Student: The nanobody covers a patch of strands, loops and a short helix near the C-terminus of its target, the ethanolamine utilization protein EutQ from Pseudomonadota.

The target sequence is: MSARVIKAADVEMTHRGGPPGIARVGRAISPDLSPSMAAGFAEFDGCEVEWTVLYDEIVYVIEGEFRLGTKDGELTAQAGDVMWIPEGTSLVYRGTKARIFYTVHPGNWKDRLAE

The starting binder is: QVQLVEYGGGSVQAGGYLRLSCVASGSSDTPVLMGWYRQAPGKERELVASILIPGDTSYADSVKGRFTISRDNAKNTVYLQMNSLKPEDTAVYYCAAKYPSNVRKPYWGQGTQVTVSS

Modelled complex:
């Protein structure tokens, strides 16, 4: 395993949510590279994407406004902010022209259904 | 109490096909992750396939291109279409699920036998 650069232009963004609005995700580091960490980019604009995370997640907001609906209210982050989302959080991803970098632990969380 | 019940196991010859289903009941929540494990005699239980609410899927390398997992959220049911079956696929197949209320607690079905003869 060698250190490498994943070029942003090589990260394919695919549909994740919407309509209404749109959400896209592009995985840069997947379980094939690292079982301990996964990472990528996501975009959210005018959409609502419901999820319960099976991992710990850190988000860095590259641009726009990223929002997270939780049982305790809505969290809002702007470009330059960091958001921590602990395992088991039931949430709604929202955004206004938001682009984020995300990383999660463990990276192979889809393979850990029995754990 | 959450219960998972598998259906569709049986015996087939190599090259054949089977379709398994797993019905989840006992909770008003939809599972966030469902999937299939299998265990052959004397071997460890291994993940075969998993599926998320948004429909993202994951497969073991040994079944890619032959098996397809799918989900009907309205029925809380997950399916495993198994094509081009090989004797090496012989195992007890178990359905598993995780729910939003506790993502560290997997629920398991009782298992269904799949036997592939040469």
């Amino acid at each position: 395993m060698s250190a490498r650069v994943i070029k942003a232009a090589d990260v394919e963004m695919t549909h994740r949510g919407g309509p209404p609005g749109i959400a896209r995700v592009g995985r840069a580091i997947s379980p094939d590279l690292s079982p301990s960490m996964a990472a990528g980019f996501a975009e959210f604009d005018g959409c609502e994407v419901e999820w319960t995370v099976l991992y710990d997640e850190i988000v860095y907001v590259i641009e726009g406004e990223f929002r997270l609906g939780t049982k305790d209210g809505e969290l809002t982050a702007q470009a330059g902010d960091v958001m921590w989302i602990p395992e088991g959080t039931s949430l709604v991803y929202r955004g206004t022209k938001a682009r984020i970098f995300y990383t999660v632990h463990p990276g192979n969380w889809k393979d850990r259904l029995a754990e | 109490q959450v219960q998972l019940v598998e259906y569709g196991g049986g015996s087939v010859q190599a090259g054949g096909y089977l379709r398994l289903s797993c019905v989840a009941s006992g909770s008003s929540d939809t599972p966030v992750l469902m999937g299939w494990y299998r265990q052959a005699p004397g071997k460890e239980r291994e993940l075969v396939a998993s599926i998320l609410i948004p429909g993202d899927t994951s497969y073991a390398d040994s079944v890619k291109g032959r098996f397809t997992i799918s989900r009907d959220n309205a029925k809380n049911t997950v399916y495993l279409q198994m094509n081009s079956l090989k004797p090496e696929d012989t195992a007890v197949y178990y359905c598993a699920a995780k729910y939003p209320s506790n993502v560290r607690k997997p629920y398991w079905g009782q298992g269904t036998q799949v036997t592939v003869s040469s």

How are the mutants compared?

Tutor: Each is set against the template, the best design so far. All structures and outcomes are computed, with no experimental confirmation. Numbering runs sequentially along each chain, without an antibody scheme.

Student: Is predicted binding preserved, improved or reduced following p.Ser50Asp?

Tutor: Reduced. Binder Ser50, in CDR2, hydrogen-bonds to the backbone of target Lys110, and the mutant cannot be placed reliably. Aspartate probably fails to replace the hydroxyl as a donor.

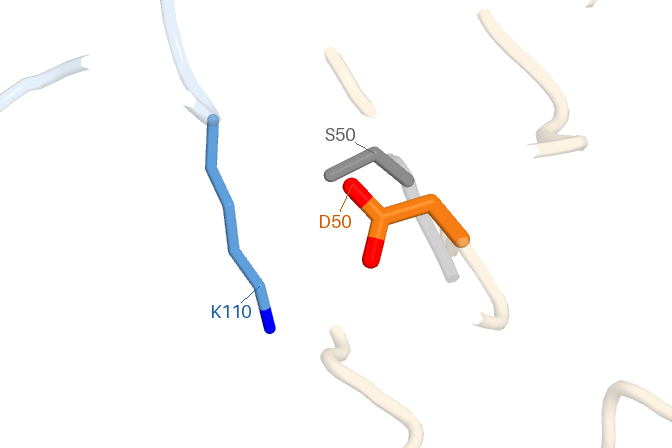
The p.Ser50Asp site beside target Lys110, with the old side chain gray, the new one orange and the target blue. Dashes in these pictures mark polar contacts in a single prediction; the description keeps to bonds found in a majority of the models.

Student: Would p.Val103Tyr be a step backward?

Tutor: Yes, predicted binding worsens sharply. In CDR3, binder Val103 nestles against target Leu54, Glu87 and Gly88. Tyrosine yields no dependable pose, perhaps because its ring is too large for that niche.

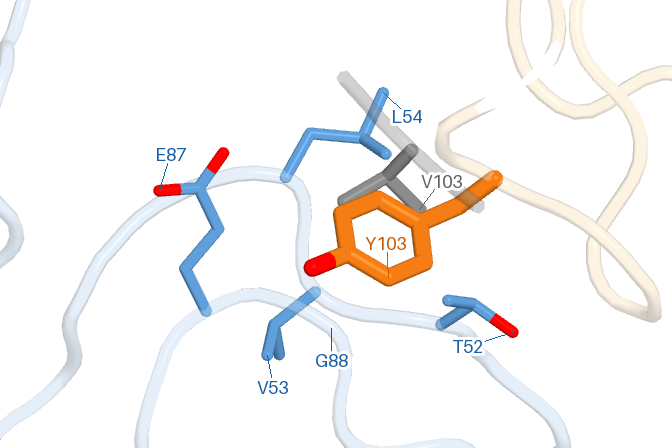
The p.Val103Tyr site with target Leu54, Glu87 and Gly88.

Student: Say whether p.Asp56Ile raises binding.

Tutor: It doesn't; it greatly lowers it in the prediction. Binder Asp56, in CDR2, forms salt bridges with target Arg27 and Lys110. Isoleucine cannot pair with either charge, which may explain why its placement is uncertain.

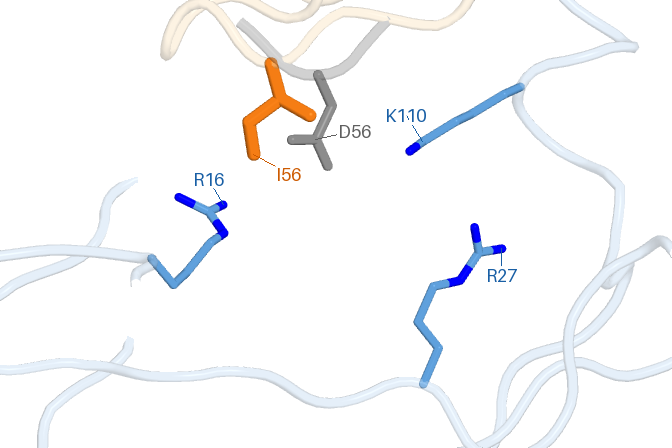
The p.Asp56Ile site with target Arg16, Arg27 and Lys110.

Student: What does p.Ala96Gln do to predicted affinity?

Tutor: Lowers it. Binder Ala96, in CDR3, rests against target Leu113. No trustworthy pose emerges with glutamine, which is plausibly too long for this close hydrophobic contact.

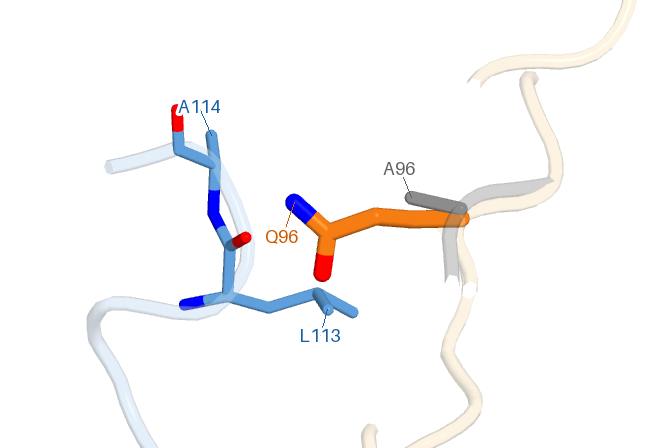
The p.Ala96Gln mutant laid onto the template's pose, with target Leu113 and Ala114.

Student: Does p.Ile53Gln preserve, improve or reduce modelled binding?

Tutor: It improves it, and this mutant becomes the template. Neither side chain at this CDR2 position touches the target steadily, and binder Leu52 loses its contact with target Trp109. The contacts don't explain the gain.

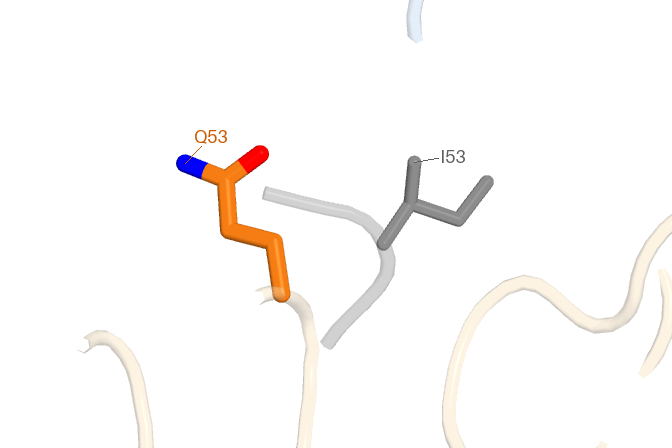
The p.Ile53Gln site, with the old binder laid onto the new pose.

Student: Would p.Pro106Val set the binder back?

Tutor: Yes, computed binding is far worse. Binder Pro106, in CDR3, lies against target Ala114, while valine leaves the complex poorly defined. Proline's ring may hold the loop in a shape that suits the target's tail.

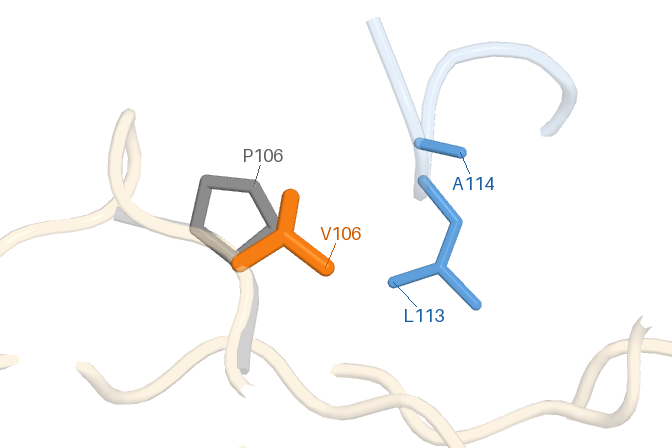
The p.Pro106Val site with target Leu113 and Ala114.

Student: Tell me whether p.Lys98Glu raises binding.

Tutor: It doesn't; predicted binding drops steeply. Binder Lys98, in CDR3, touches target Leu113 and hydrogen-bonds to the backbone of Arg112 and Glu115. Glutamate gives no reliable arrangement, probably because a carboxylate cannot donate those bonds and is repelled by backbone oxygens.

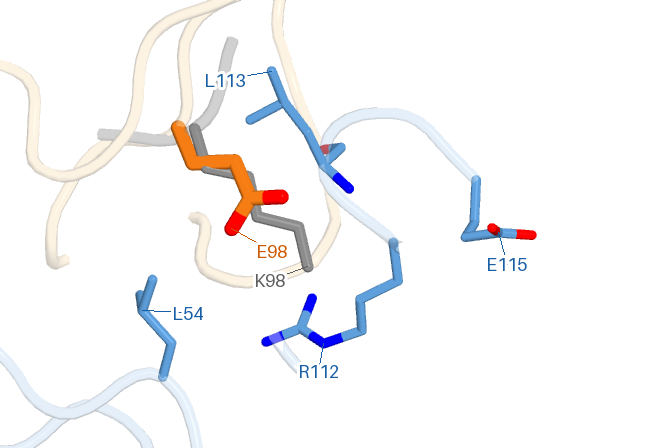
The p.Lys98Glu site with target Arg112, Leu113 and Glu115.

Student: What does p.Ser58Thr + p.Ala96Leu + p.Val103Met do to expected affinity?

Tutor: Lowers it greatly. In the template, binder Ser58 in CDR2 hydrogen-bonds to target Asp111, while binder Ala96 and Val103 meet target Leu113 and the Leu54 niche, respectively. The mutant has no convincing pose. Crowding is plausible, but no single mutation can be blamed.

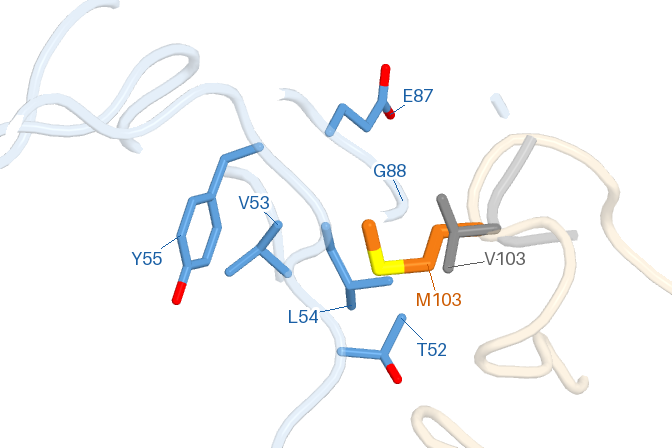
The p.Val103Met site, with the mutant laid onto the template's pose, near target Leu54, Glu87 and Gly88.

Student: Is predicted binding preserved, improved or reduced after p.Arg104Lys?

Tutor: Preserved, and the template keeps arginine. Binder Arg104, in CDR3, leans on target Glu87 and forms a salt bridge with it. Lysine keeps the contact without the bridge, suggesting that the bridge itself adds little.

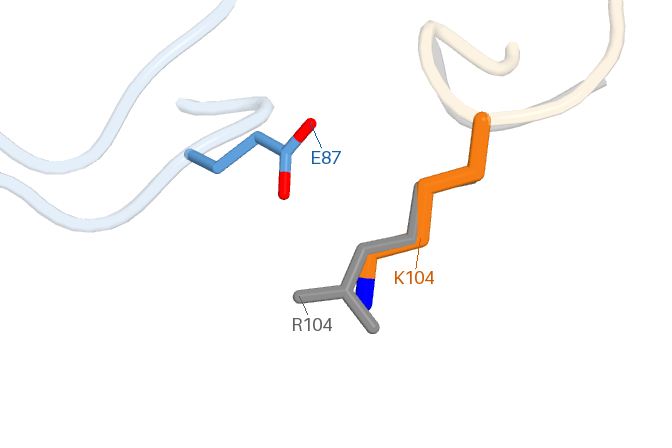
The p.Arg104Lys site with target Glu87.

Student: Would p.Val103Asn be a step backward?

Tutor: Yes, a large one for modelled binding. Binder Val103's fit against target Leu54, Glu87 and Gly88 gives way to an uncertain pose. Asparagine is near valine in size but polar. Together with tyrosine, it suggests that this niche prefers something both compact and hydrophobic.

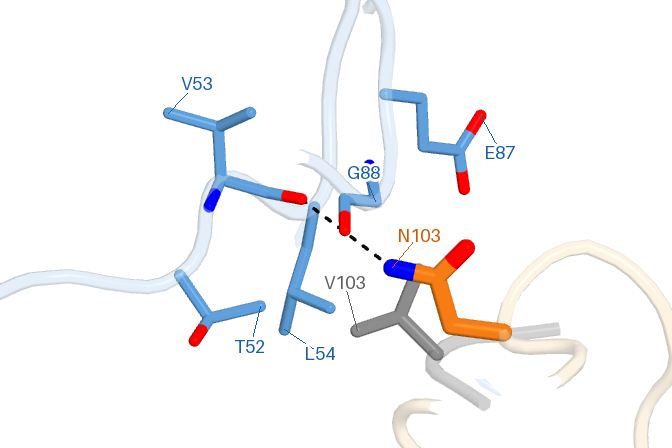
The p.Val103Asn site with target Leu54, Glu87 and Gly88.

Student: Say whether p.Leu52Ile raises predicted binding.

Tutor: It does, and the mutation joins the template. In CDR2, binder Leu52 touches only target Trp51, whereas isoleucine also reaches Trp109 and Lys110. Branching nearer the backbone seems to suit this largely aromatic surface.

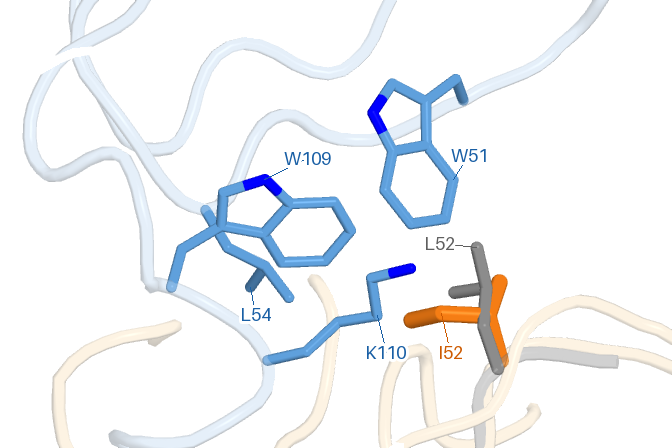
The p.Leu52Ile site with target Trp51, Trp109 and Lys110.

Student: What does p.Leu33Val + p.Thr57Ile + p.Arg104Lys do to computed affinity?

Tutor: Lowers it sharply. At binder position 33 in CDR1, the shorter valine keeps target Leu54 and Leu113 but loses Lys110. Binder position 57 in CDR2 stops grazing that lysine, and binder Lys104 touches target Glu87 without a salt bridge.

Elsewhere, binder Asp56 loses its bridge to target Arg27, binder Lys98 trades a backbone bond from target Arg112 to Leu113, and binder Val32 gains target Thr52. Since p.Arg104Lys alone is neutral, suspicion falls on the other mutations or the combination.

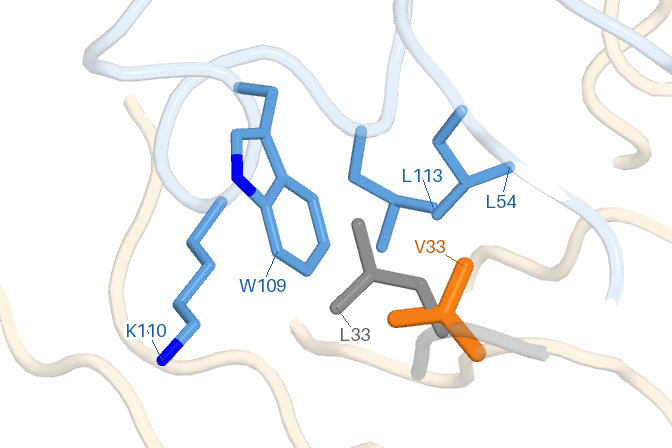
The p.Leu33Val site with target Leu54, Lys110 and Leu113.

Student: Is predicted binding preserved, improved or reduced following p.Leu33Phe?

Tutor: Greatly reduced. Binder Leu33 spans target Leu54, Lys110 and Leu113; phenylalanine meets Leu113 and Ala114, and the binder shifts. Binder Val32 and Ile52 pick up contacts, but framework Tyr37 no longer rests on target Leu113 and Ala114, and framework Leu47 leaves target Asp111. The ring may wedge the framework away.

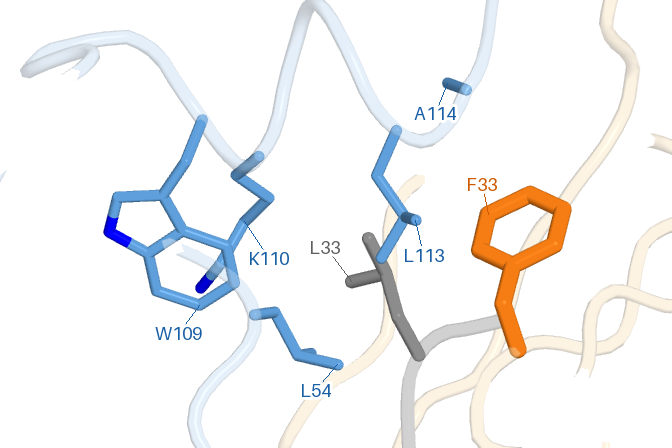
The p.Leu33Phe site with target Leu54, Lys110, Leu113 and Ala114.

Student: Would p.Val32Ala + p.Ile52Thr + p.Lys105Arg be a step backward?

Tutor: No, a predicted step forward, and all three enter the template. In CDR1, binder Ala32 keeps target Leu54 but drops valine's contact with Trp51. Binder Thr52, branched like isoleucine, retains target Trp51, Trp109 and Lys110. CDR3 position 105 has no lasting contact before or after. Binder Pro54 also gains target Trp51, and binder Asp56 settles against target Lys110. The credit cannot be assigned to any one mutation.

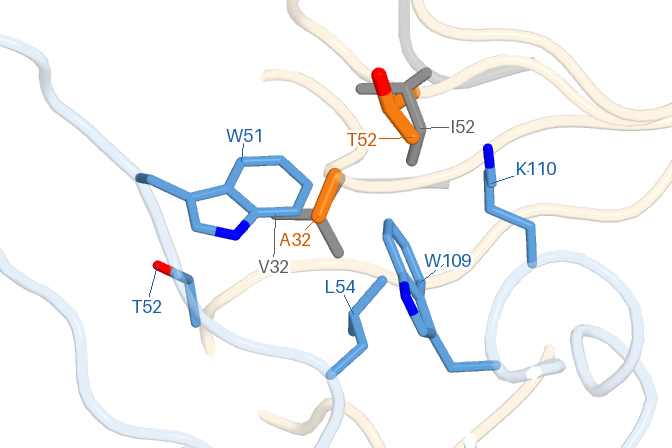
The p.Val32Ala + p.Ile52Thr sites with target Trp51, Leu54, Trp109 and Lys110.

Student: Tell me whether p.Pro54Phe raises modelled binding.

Tutor: It does, so the template takes it. In CDR2, binder Pro54 touches target Arg16 and Trp51; phenylalanine keeps both and adds Val49. Binder Gln53 now meets target Trp51 and hydrogen-bonds to the backbone of Glu50, while binder Asp56 leaves target Lys110 for a salt bridge with Arg16. The broad ring probably covers these strands better, and removing proline may let the loop adjust.

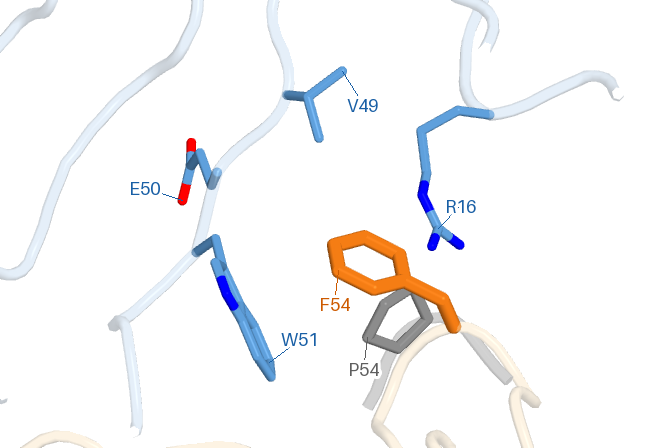
The p.Pro54Phe site with target Arg16, Val49, Glu50 and Trp51.

Student: What does p.Thr57Ile alone do to affinity?

Tutor: Nothing meaningful; predicted affinity holds steady, and the template stays. Either side chain only brushes target Lys110, though binder Ser58 gains a contact there. This points toward p.Leu33Val in the earlier combination, although the templates differ and that mutation is never isolated.

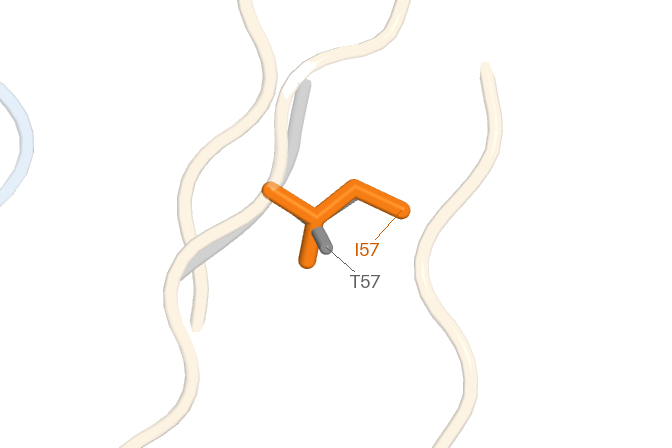
The p.Thr57Ile site on the binder.

Student: Which design comes out best overall?

Tutor: The one carrying p.Val32Ala + p.Leu52Thr + p.Ile53Gln + p.Pro54Phe + p.Lys105Arg. It is predicted to bind far better than the start, with a confidently modelled interface.

Its sequence is: QVQLVEYGGGSVQAGGYLRLSCVASGSSDTPALMGWYRQAPGKERELVASITQFGDTSYADSVKGRFTISRDNAKNTVYLQMNSLKPEDTAVYYCAAKYPSNVRRPYWGQGTQVTVSS

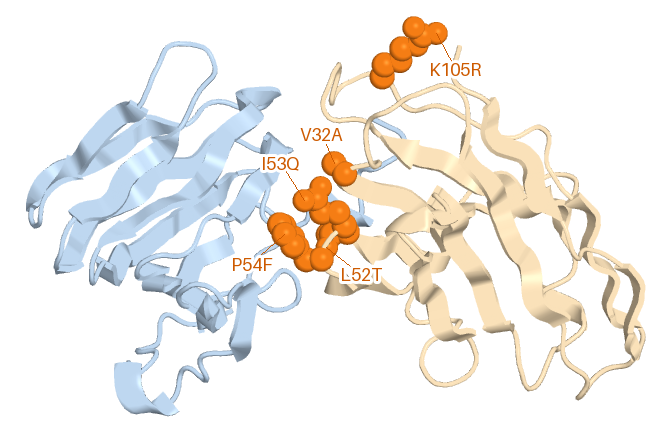
The whole final complex, with the target pale blue, the binder pale orange and side chains that differ from the start as orange spheres.

Student: What does this target want from a binder?

Tutor: The predictions favor a close fit around target Leu54, Leu113 and Ala114. On the binder, that means leucine at 33, small alanine at 96, compact hydrophobic valine at 103 and proline at 106, supported by framework Tyr37 and Trp108.

They also favor specific polar partners: binder Ser50 and Lys98 for the target's backbone, and acidic Asp56 for target Arg16 and Arg27. The room for gains appears mainly around target Trp51, with a beta-branched residue at binder position 52, glutamine at 53 and an aromatic ring at 54.

They disfavor extra bulk at binder positions 33, 96 and 103, a polar residue at 103, acids at 50 or 98, and losing the charge at 56 or the proline at 106.